# Designing a minibinder against dihydrofolate reductase

How can a small helical protein fit a site that mixes hydrophobic side chains, charges and exposed backbone? The target is dihydrofolate reductase from Thermotogota. Every structure and binding outcome here comes from computation, not experiment.

Target sequence: MRKIIIAAVTVNGYLSHSETESSHWTSKADKRFFREATSGGRGVIIVGRKTYETIPGGLPGRQMVVLTTQPKCFPNTPGVVFRSDPVEIILTDMEAKGYTESWIAGGRQVYTLFLRKGYVDEIYLTVEPVLFDRGIPFLSELAQDTPLSLISQRLLDDQTVLLHYRTPFSGG

Starting binder: HGSLKEELEQIVQRMDELADTGDPDVARELARNIIYAMQERAKTASPEDKAALEKAISDLIFMFFMQ

In silico complex, binder last:
Amino acid sequence: MRKIIIAAVTVNGYLSHSETESSHWTSKADKRFFREATSGGRGVIIVGRKTYETIPGGLPGRQMVVLTTQPKCFPNTPGVVFRSDPVEIILTDMEAKGYTESWIAGGRQVYTLFLRKGYVDEIYLTVEPVLFDRGIPFLSELAQDTPLSLISQRLLDDQTVLLHYRTPFSGG
Amino acid sequence: HGSLKEELEQIVQRMDELADTGDPDVARELARNIIYAMQERAKTASPEDKAALEKAISDLIFMFFMQ
């Protein structure tokens, strides 16, 4: 199963102005890319609790996994599973169910967790043509520098760049 | 005429226009309330109407709340 970070940042590396702000500020081109990339029929979307709480319910036609220490605090929601298990168990379960792609869609702590554990094969990074004065950076501490290999780059529109990287964990 | 699907497509189109021209925080909160109303209606909808509501819900969530 491919394990893929999908994220959008400012030129100066911010995800958002605050931990409670969603990524609503990103371009239409980024939103279209996110929808199209995650629409492959055997993908699962993995998000943290804070990111999930910014969304009004689940995504119809998508399987979501919400990482939380308190999964029992959430009502049964079609298409959404709440998990407190180690990431390894979650990924093994998703693969056993026939998912071929896992889309790690944030926030900062979730991106950092998967990278620290070496459970990321690829990164799609949208760079929005804006500088934030302040905000939440893409990552927390990774424990070590992680070199990336550029797979491709393209314009999503005339101002918005998409970068596609392979991690050193790919191919394992 | 005037099927639920067509009405929902018009709502999504108007919200898309509002996302471009309005106050983004106001547009986002309006979209949230519209999504909640559509979700509530989908609970008791026919299979055809539920599919149309779920498509509109998905369009608005990706437009306003997903990366």

Each variant modifies the running best, initially the starting binder. Substituted residues always belong to the binder, and the residues they contact to the target.

Variant 1. Problem: Phe62 packs against target Phe34, Arg35, Leu59 and Arg62. Is predicted binding up, down or flat after Phe62Tyr? Solution: Up, and the substitution is kept. The ring loses Arg62 but retains its other partners, and new hydrogen bonds to target Thr38 and Ser39 probably explain the gain.

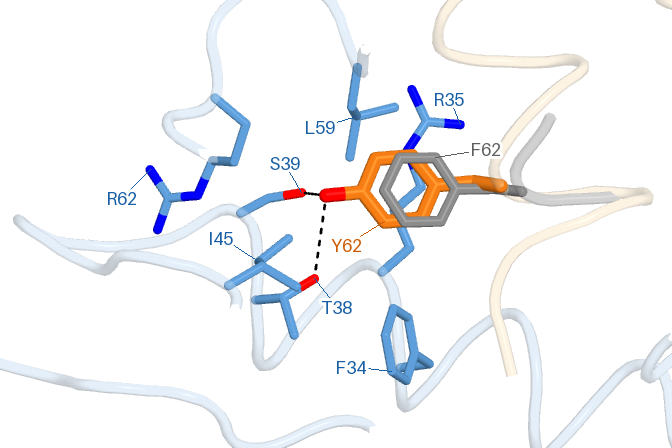
Phe62Tyr, with the old side chain gray, the new one orange, and target residues including Phe34, Thr38 and Ser39 blue. Here and below, any dashes link polar atoms that lie close in one sampled model; only those that persist from model to model count as bonds in the text.

Variant 2. Problem: Arg32 only grazes target Thr54, Ile55 and Pro56. Which is predicted to bind more tightly, Arg32Leu or the running best? Solution: The running best. Leucine rests on Pro56, but binder Arg28 loses its hydrogen bond to the target Thr54 backbone, which may outweigh that packing.

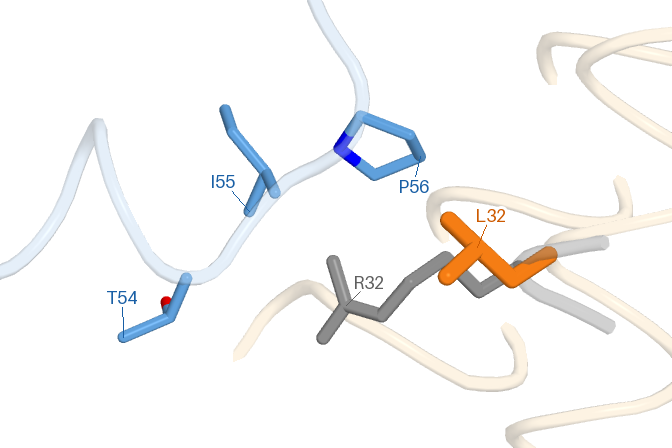
Arg32Leu beside target Thr54, Ile55 and Pro56.

Variant 3. Problem: Asp25 brushes target His24, Ile61 contacts Leu59, and Gln67 lies against Ala7, Ala8 and Phe34. Which way does predicted binding move with Asp25Glu, Ile61Met and Gln67His? Solution: Upward, and all three are carried forward. Glu25 makes no lasting contact, while Met61 also reaches target Ile55 and Pro56. His67 adds packing against Ile6 and hydrogen bonds to Asp30 and the Ala7 and Ala8 backbone. Either Met61 or His67 could account for the gain.

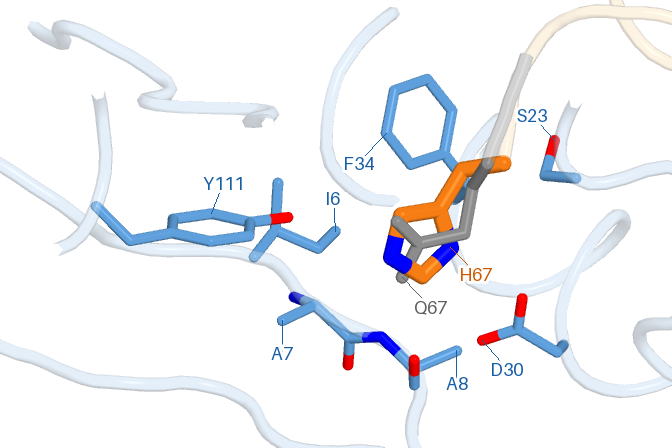
Gln67His among target Ile6, Ala7, Ala8 and Asp30.

Variant 4. Problem: Tyr62 packs against target Phe34, Arg35 and Leu59 and hydrogen-bonds to Thr38 and Ser39. Is Tyr62Ser favourable or unfavourable for predicted binding? Solution: Strongly unfavourable, with no reliable bound arrangement. Serine keeps a hydroxyl but presumably lacks the ring's reach and packing surface.

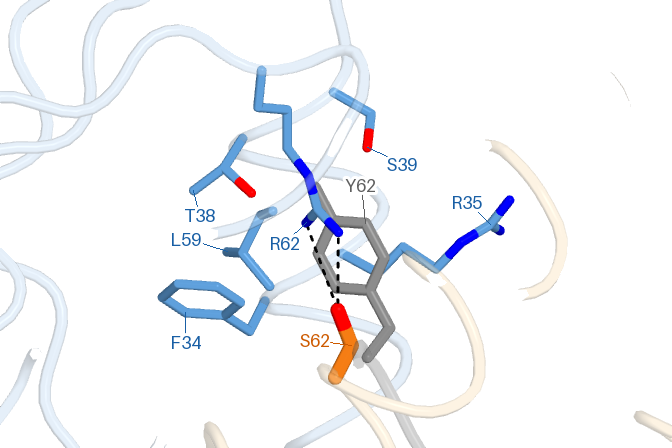
Tyr62Ser near target Phe34, Thr38, Ser39 and Leu59.

Variant 5. Problem: Phe65 covers target Ile55 and Pro56, and its backbone hydrogen-bonds to Ser23. Does Phe65Asn do anything to predicted binding? Solution: Yes, it weakens it greatly, and the binder's placement becomes uncertain. A small polar amide is probably a poor partner for this hydrophobic patch.

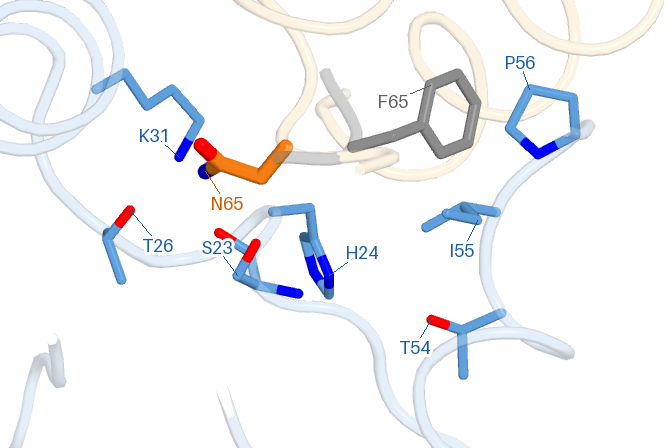
Phe65Asn overlaid on the earlier pose, near target Ser23, Ile55 and Pro56.

Variant 6. Problem: Asp16 and Asp59 form salt bridges with target Lys28 and Arg35 respectively, while binder Arg28 contacts Ser22 and His24. Does combining Asp16Tyr, Arg28Asn and Asp59Tyr lose or gain predicted affinity? Solution: It loses a great deal, and no dependable complex emerges. Removing both salt bridges is a plausible cause, though the effects cannot be separated.

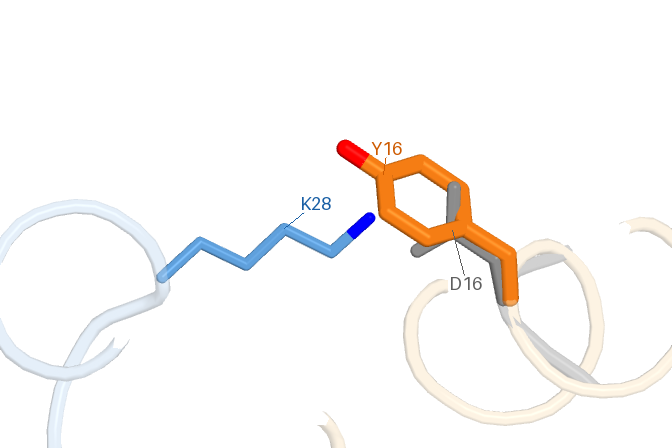
Asp16Tyr overlaid on the earlier pose, beside target Lys28.

Variant 7. Problem: Arg28 hydrogen-bonds to target Ser22, Met61 spans Ile55, Pro56 and Leu59, and His67 engages Ile6, Ala7 and Ala8. Is predicted binding up, down or flat after Arg28Thr, Met61Thr and His67Asn? Solution: Far down. Thr28 loses Ser22, Thr61 reaches only Leu59, and Asn67 keeps a bond to Asp30 but loses those to the Ala7 and Ala8 backbone. The smaller side chains seem to underfill the site.

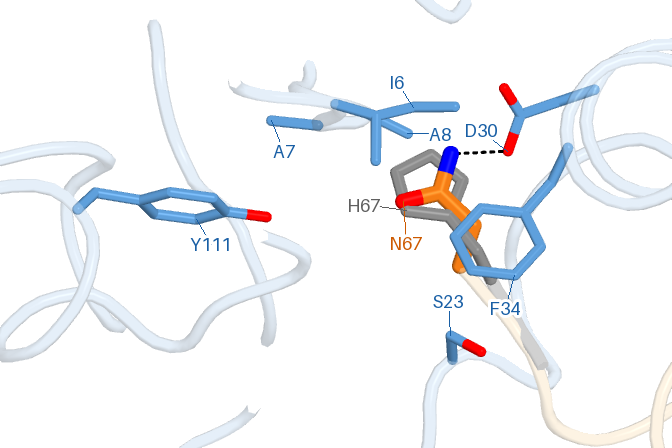
His67Asn among target Ala7, Ala8, Asp30 and Phe34.

Variant 8. Problem: Asp59 pairs with target Arg35. Which is expected to bind more tightly, Asp59Leu or the running best? Solution: The running best, by a wide margin. Leucine hardly meets Arg35 and cannot balance its charge, suggesting that this salt bridge matters considerably.

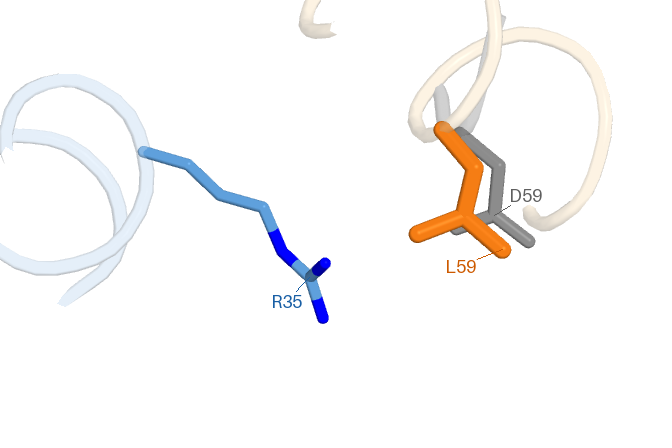
Asp59Leu beside target Arg35.

Variant 9. Problem: Glu40 has no stable partner, Tyr62 hydrogen-bonds to target Thr38 and Ser39, and His67 to Ala7, Ala8 and Asp30. Which way does predicted binding move with Glu40Asp, Tyr62Phe and His67Arg? Solution: Downward. Asp40 remains unengaged. Arg67 gains a salt bridge to Asp30 and bonds to the Ile6 and Ala7 backbone, but this may not offset the hydrogen bonds that Phe62 gives up.

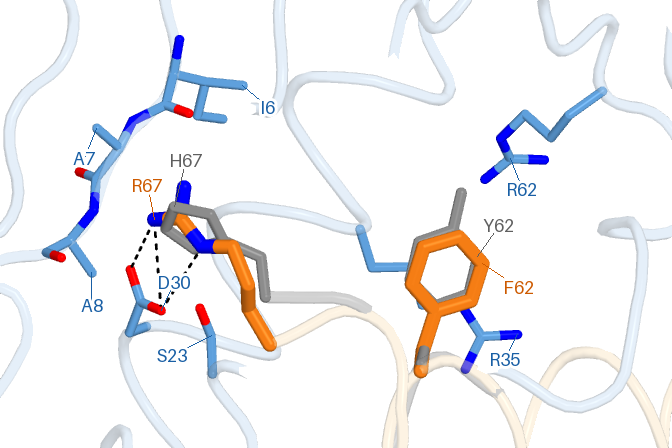
His67Arg and Tyr62Phe with target Ile6, Ala7, Asp30 and Arg35.

Variant 10. Problem: Asp16 pairs with target Lys28, Ile57 rests on Pro60, and Met61 covers Ile55, Pro56 and Leu59. Are Asp16Trp, Ile57Tyr and Met61Asn together favourable or unfavourable for predicted binding? Solution: Very unfavourable, leaving the binding mode unresolved. Lost charge pairing, added bulk and a polar group on a hydrophobic surface could each contribute.

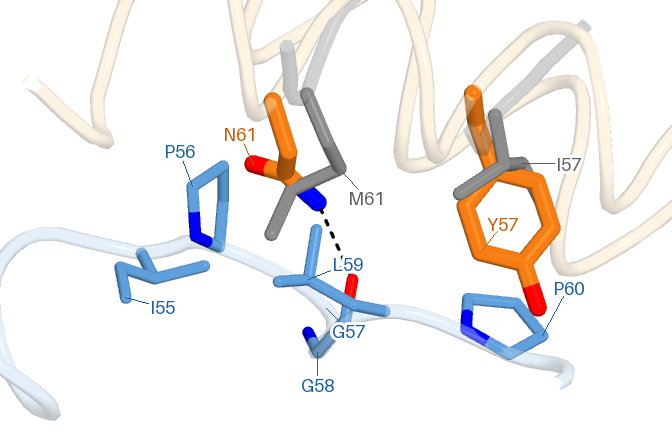
Met61Asn and Ile57Tyr along target Ile55 to Pro60.

Variant 11. Problem: Gln39 hydrogen-bonds to the backbone of target Pro56. Does Gln39Val affect predicted binding at all? Solution: Yes, it weakens it. Valine makes no persistent contact, probably because its short side chain can neither reach that backbone nor donate a hydrogen bond.

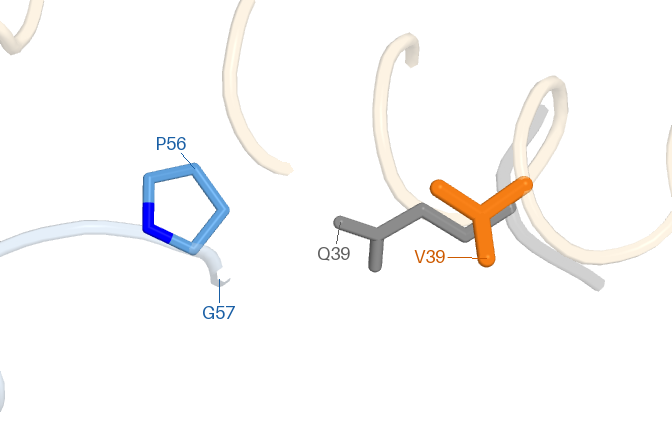
Gln39Val beside target Pro56 and Gly57.

Variant 12. Problem: Asp59 pairs with target Arg35, Tyr62 bonds to Thr38 and Ser39, and His67 to Ala7, Ala8 and Asp30. Do Asp59Glu, Tyr62Phe and His67Gln bring a loss or gain of predicted affinity? Solution: A large loss, with no trustworthy placement. Phe62 and Gln67 undo earlier substitutions, and glutamate may be too long for the salt bridge, but their shares are unknown.

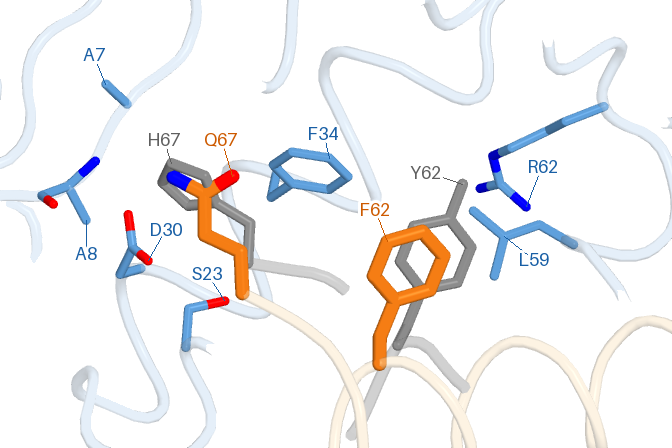
His67Gln and Tyr62Phe with target Ala7, Asp30, Phe34 and Leu59.

Variant 13. Problem: Asp16 pairs with target Lys28, Arg32 now hydrogen-bonds to the Thr54 backbone, and Ile35 touches Pro56. Is predicted binding up, down or flat after Asp16Ser, Arg32Tyr and Ile35Met? Solution: Sharply down. The complex is too uncertain to show new contacts, though losing the polar links is a reasonable explanation.

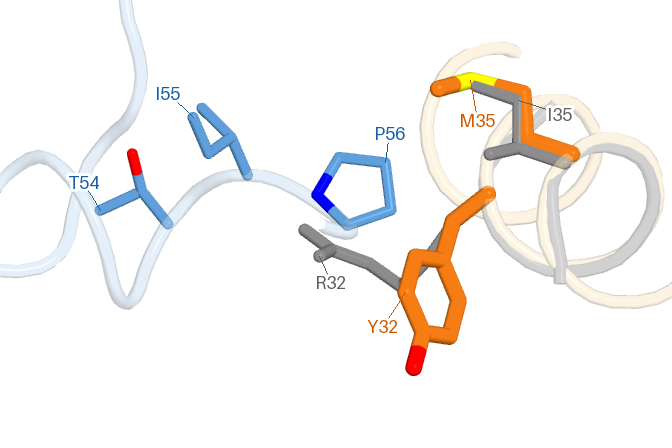
Arg32Tyr and Ile35Met overlaid on the earlier pose, near target Thr54, Ile55 and Pro56.

Variant 14. Problem: Glu54 touches target Pro60, Ser58 skims Arg35, Leu59 and Pro60, and Tyr62 bonds to Thr38 and Ser39. Which is predicted to bind more tightly, the running best or a variant with Glu54Asp, Ser58Val and Tyr62Phe? Solution: The running best. Asp54 and Val58 both meet Pro60, but Phe62 lacks the hydroxyl and binder His67 loses its bond to target Ala8. The missing hydrogen bonds are the likely cost.

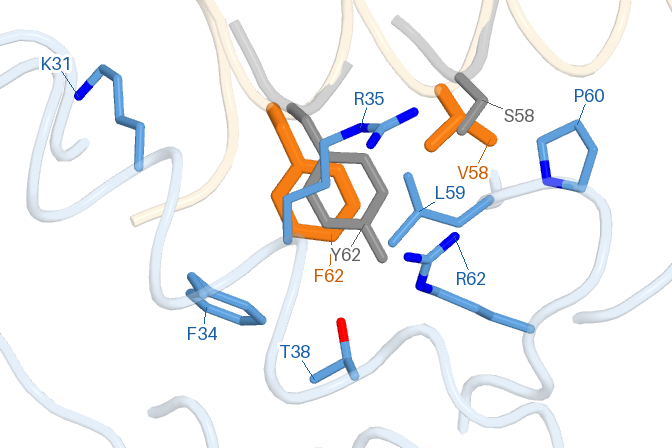
Tyr62Phe and Ser58Val near target Arg35, Thr38, Leu59 and Pro60.

Variant 15. Problem: Tyr62 offers its hydroxyl to target Thr38 and Ser39. Which way does predicted binding move with Tyr62Phe alone? Solution: Downward. The ring keeps its packing and regains target Arg62, so the loss points to the hydroxyl's hydrogen bonds, in agreement with variant 1.

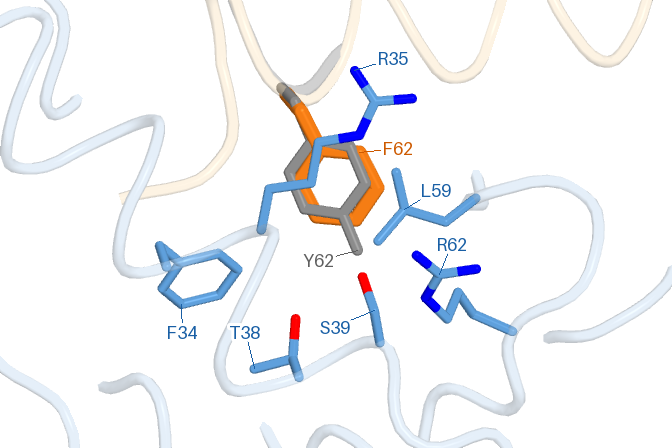
Tyr62Phe near target Phe34, Thr38, Ser39 and Arg62.

Variant 16. Problem: Pro24 has no regular partner, Arg32 bonds to the target Thr54 backbone, and Glu54 touches Pro60. Are Pro24Tyr, Arg32Gln and Glu54Gln together favourable or unfavourable for predicted binding? Solution: Highly unfavourable. Tyr24 gains target His24 and Gln54 keeps Pro60, but Gln32 merely brushes Pro56. The lost Thr54 bond may be responsible, as may replacing a proline that shapes the binder's second helix.

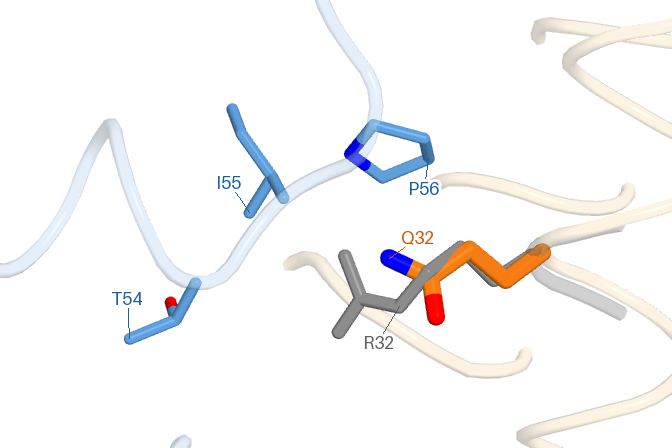
Arg32Gln beside target Thr54, Ile55 and Pro56.

Variant 17. Problem: Ser58 lightly touches target Arg35, Leu59 and Pro60. Does Ser58Val alone do anything to predicted binding? Solution: Not really; it looks neutral and is not kept. Valine packs against Leu59 and Pro60, while binder Tyr62 loses its bond to target Ser39, so the effects may cancel.

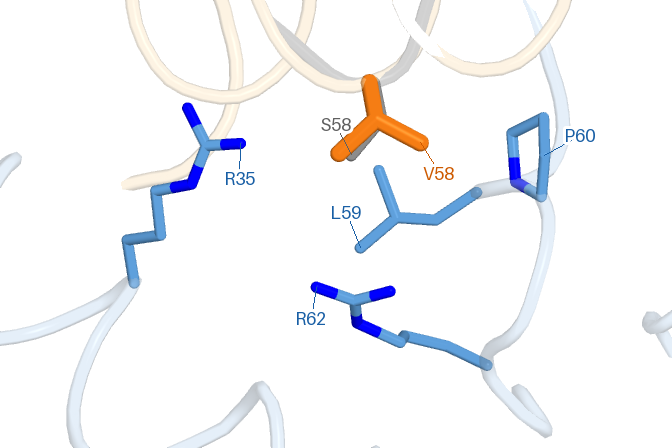
Ser58Val near target Arg35, Leu59 and Pro60.

Variant 18. Problem: Tyr62 sits against target Phe34, Arg35 and Leu59, bonded to Thr38 and Ser39. Does Tyr62Trp lose or gain predicted affinity? Solution: It loses heavily. Tryptophan still packs but makes neither hydrogen bond, and binder His67 loses its bonds to the target Ala7 and Ala8 backbone. The larger ring may displace the binder's tail.

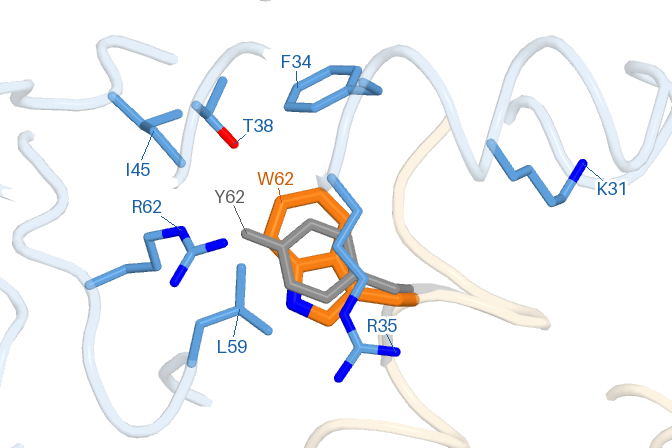
Tyr62Trp among target Phe34, Arg35, Thr38 and Leu59.

Variant 19. Problem: Pro24 lacks a consistent contact, Arg32 bonds to the target Thr54 backbone, and Phe65 contacts Ser23, Ile55 and Pro56. Is predicted binding up, down or flat after Pro24Leu, Arg32Leu and Phe65Leu? Solution: Far down. Leu24 only grazes the target, Leu32 and Leu65 reach just Pro56, and binder Tyr62 loses its bond to target Ser39. Leucine apparently replaces neither arginine's hydrogen bond nor the ring's broad coverage, though no single cause is isolated.

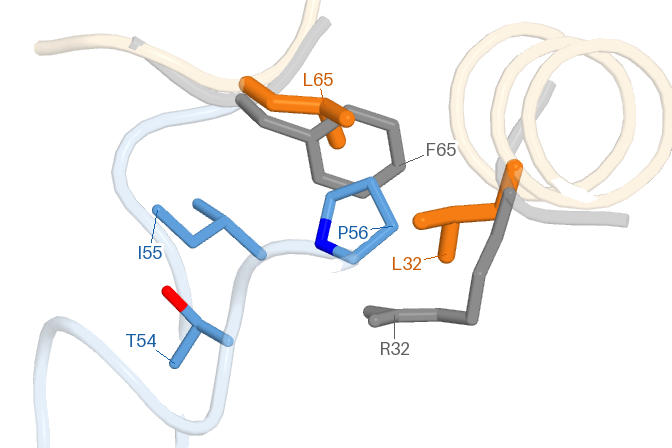
Phe65Leu and Arg32Leu beside target Thr54, Ile55 and Pro56.

The overall best is variant 3, carrying Asp25Glu, Ile61Met, Phe62Tyr and Gln67His. Its interface is confidently modelled, and its predicted binding is far better than that of the starting binder.

Final binder: HGSLKEELEQIVQRMDELADTGDPEVARELARNIIYAMQERAKTASPEDKAALEKAISDLMYMFFMH

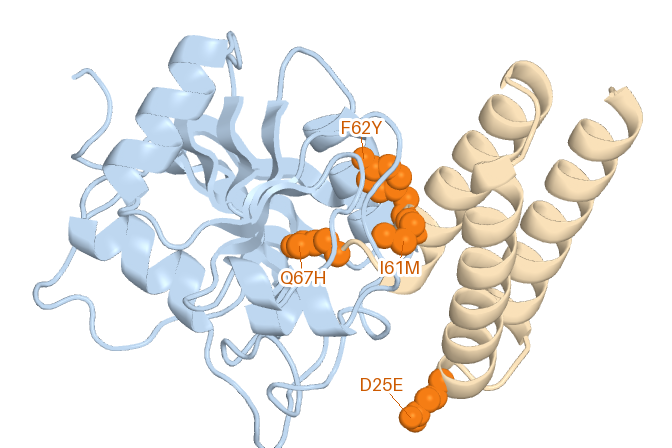
The final complex, with the target pale blue, the binder pale orange, and side chains that differ from the start as orange spheres.

The predictions favour an interface centred on the binder's third helix and tail. Position 62 does best with tyrosine, whose ring packs while its hydroxyl reaches target Thr38 and Ser39. Position 59 suits an aspartate facing target Arg35, and position 65 a large hydrophobic ring over target Ile55 and Pro56. A long, flexible methionine at 61 and a hydrogen-bonding histidine at 67 also appear to fit, although neither is tested alone.

Around this core, the models favour long polar side chains at binder positions 32 and 39 to reach the target's backbone. Binder Asp16 and Asp20 pair with target Lys28, though their individual value is untested. The predictions argue against shrinking or enlarging Tyr62, removing its hydroxyl, putting small polar groups on the hydrophobic patch, or trading salt bridges and hydrogen bonds for hydrophobic contact alone.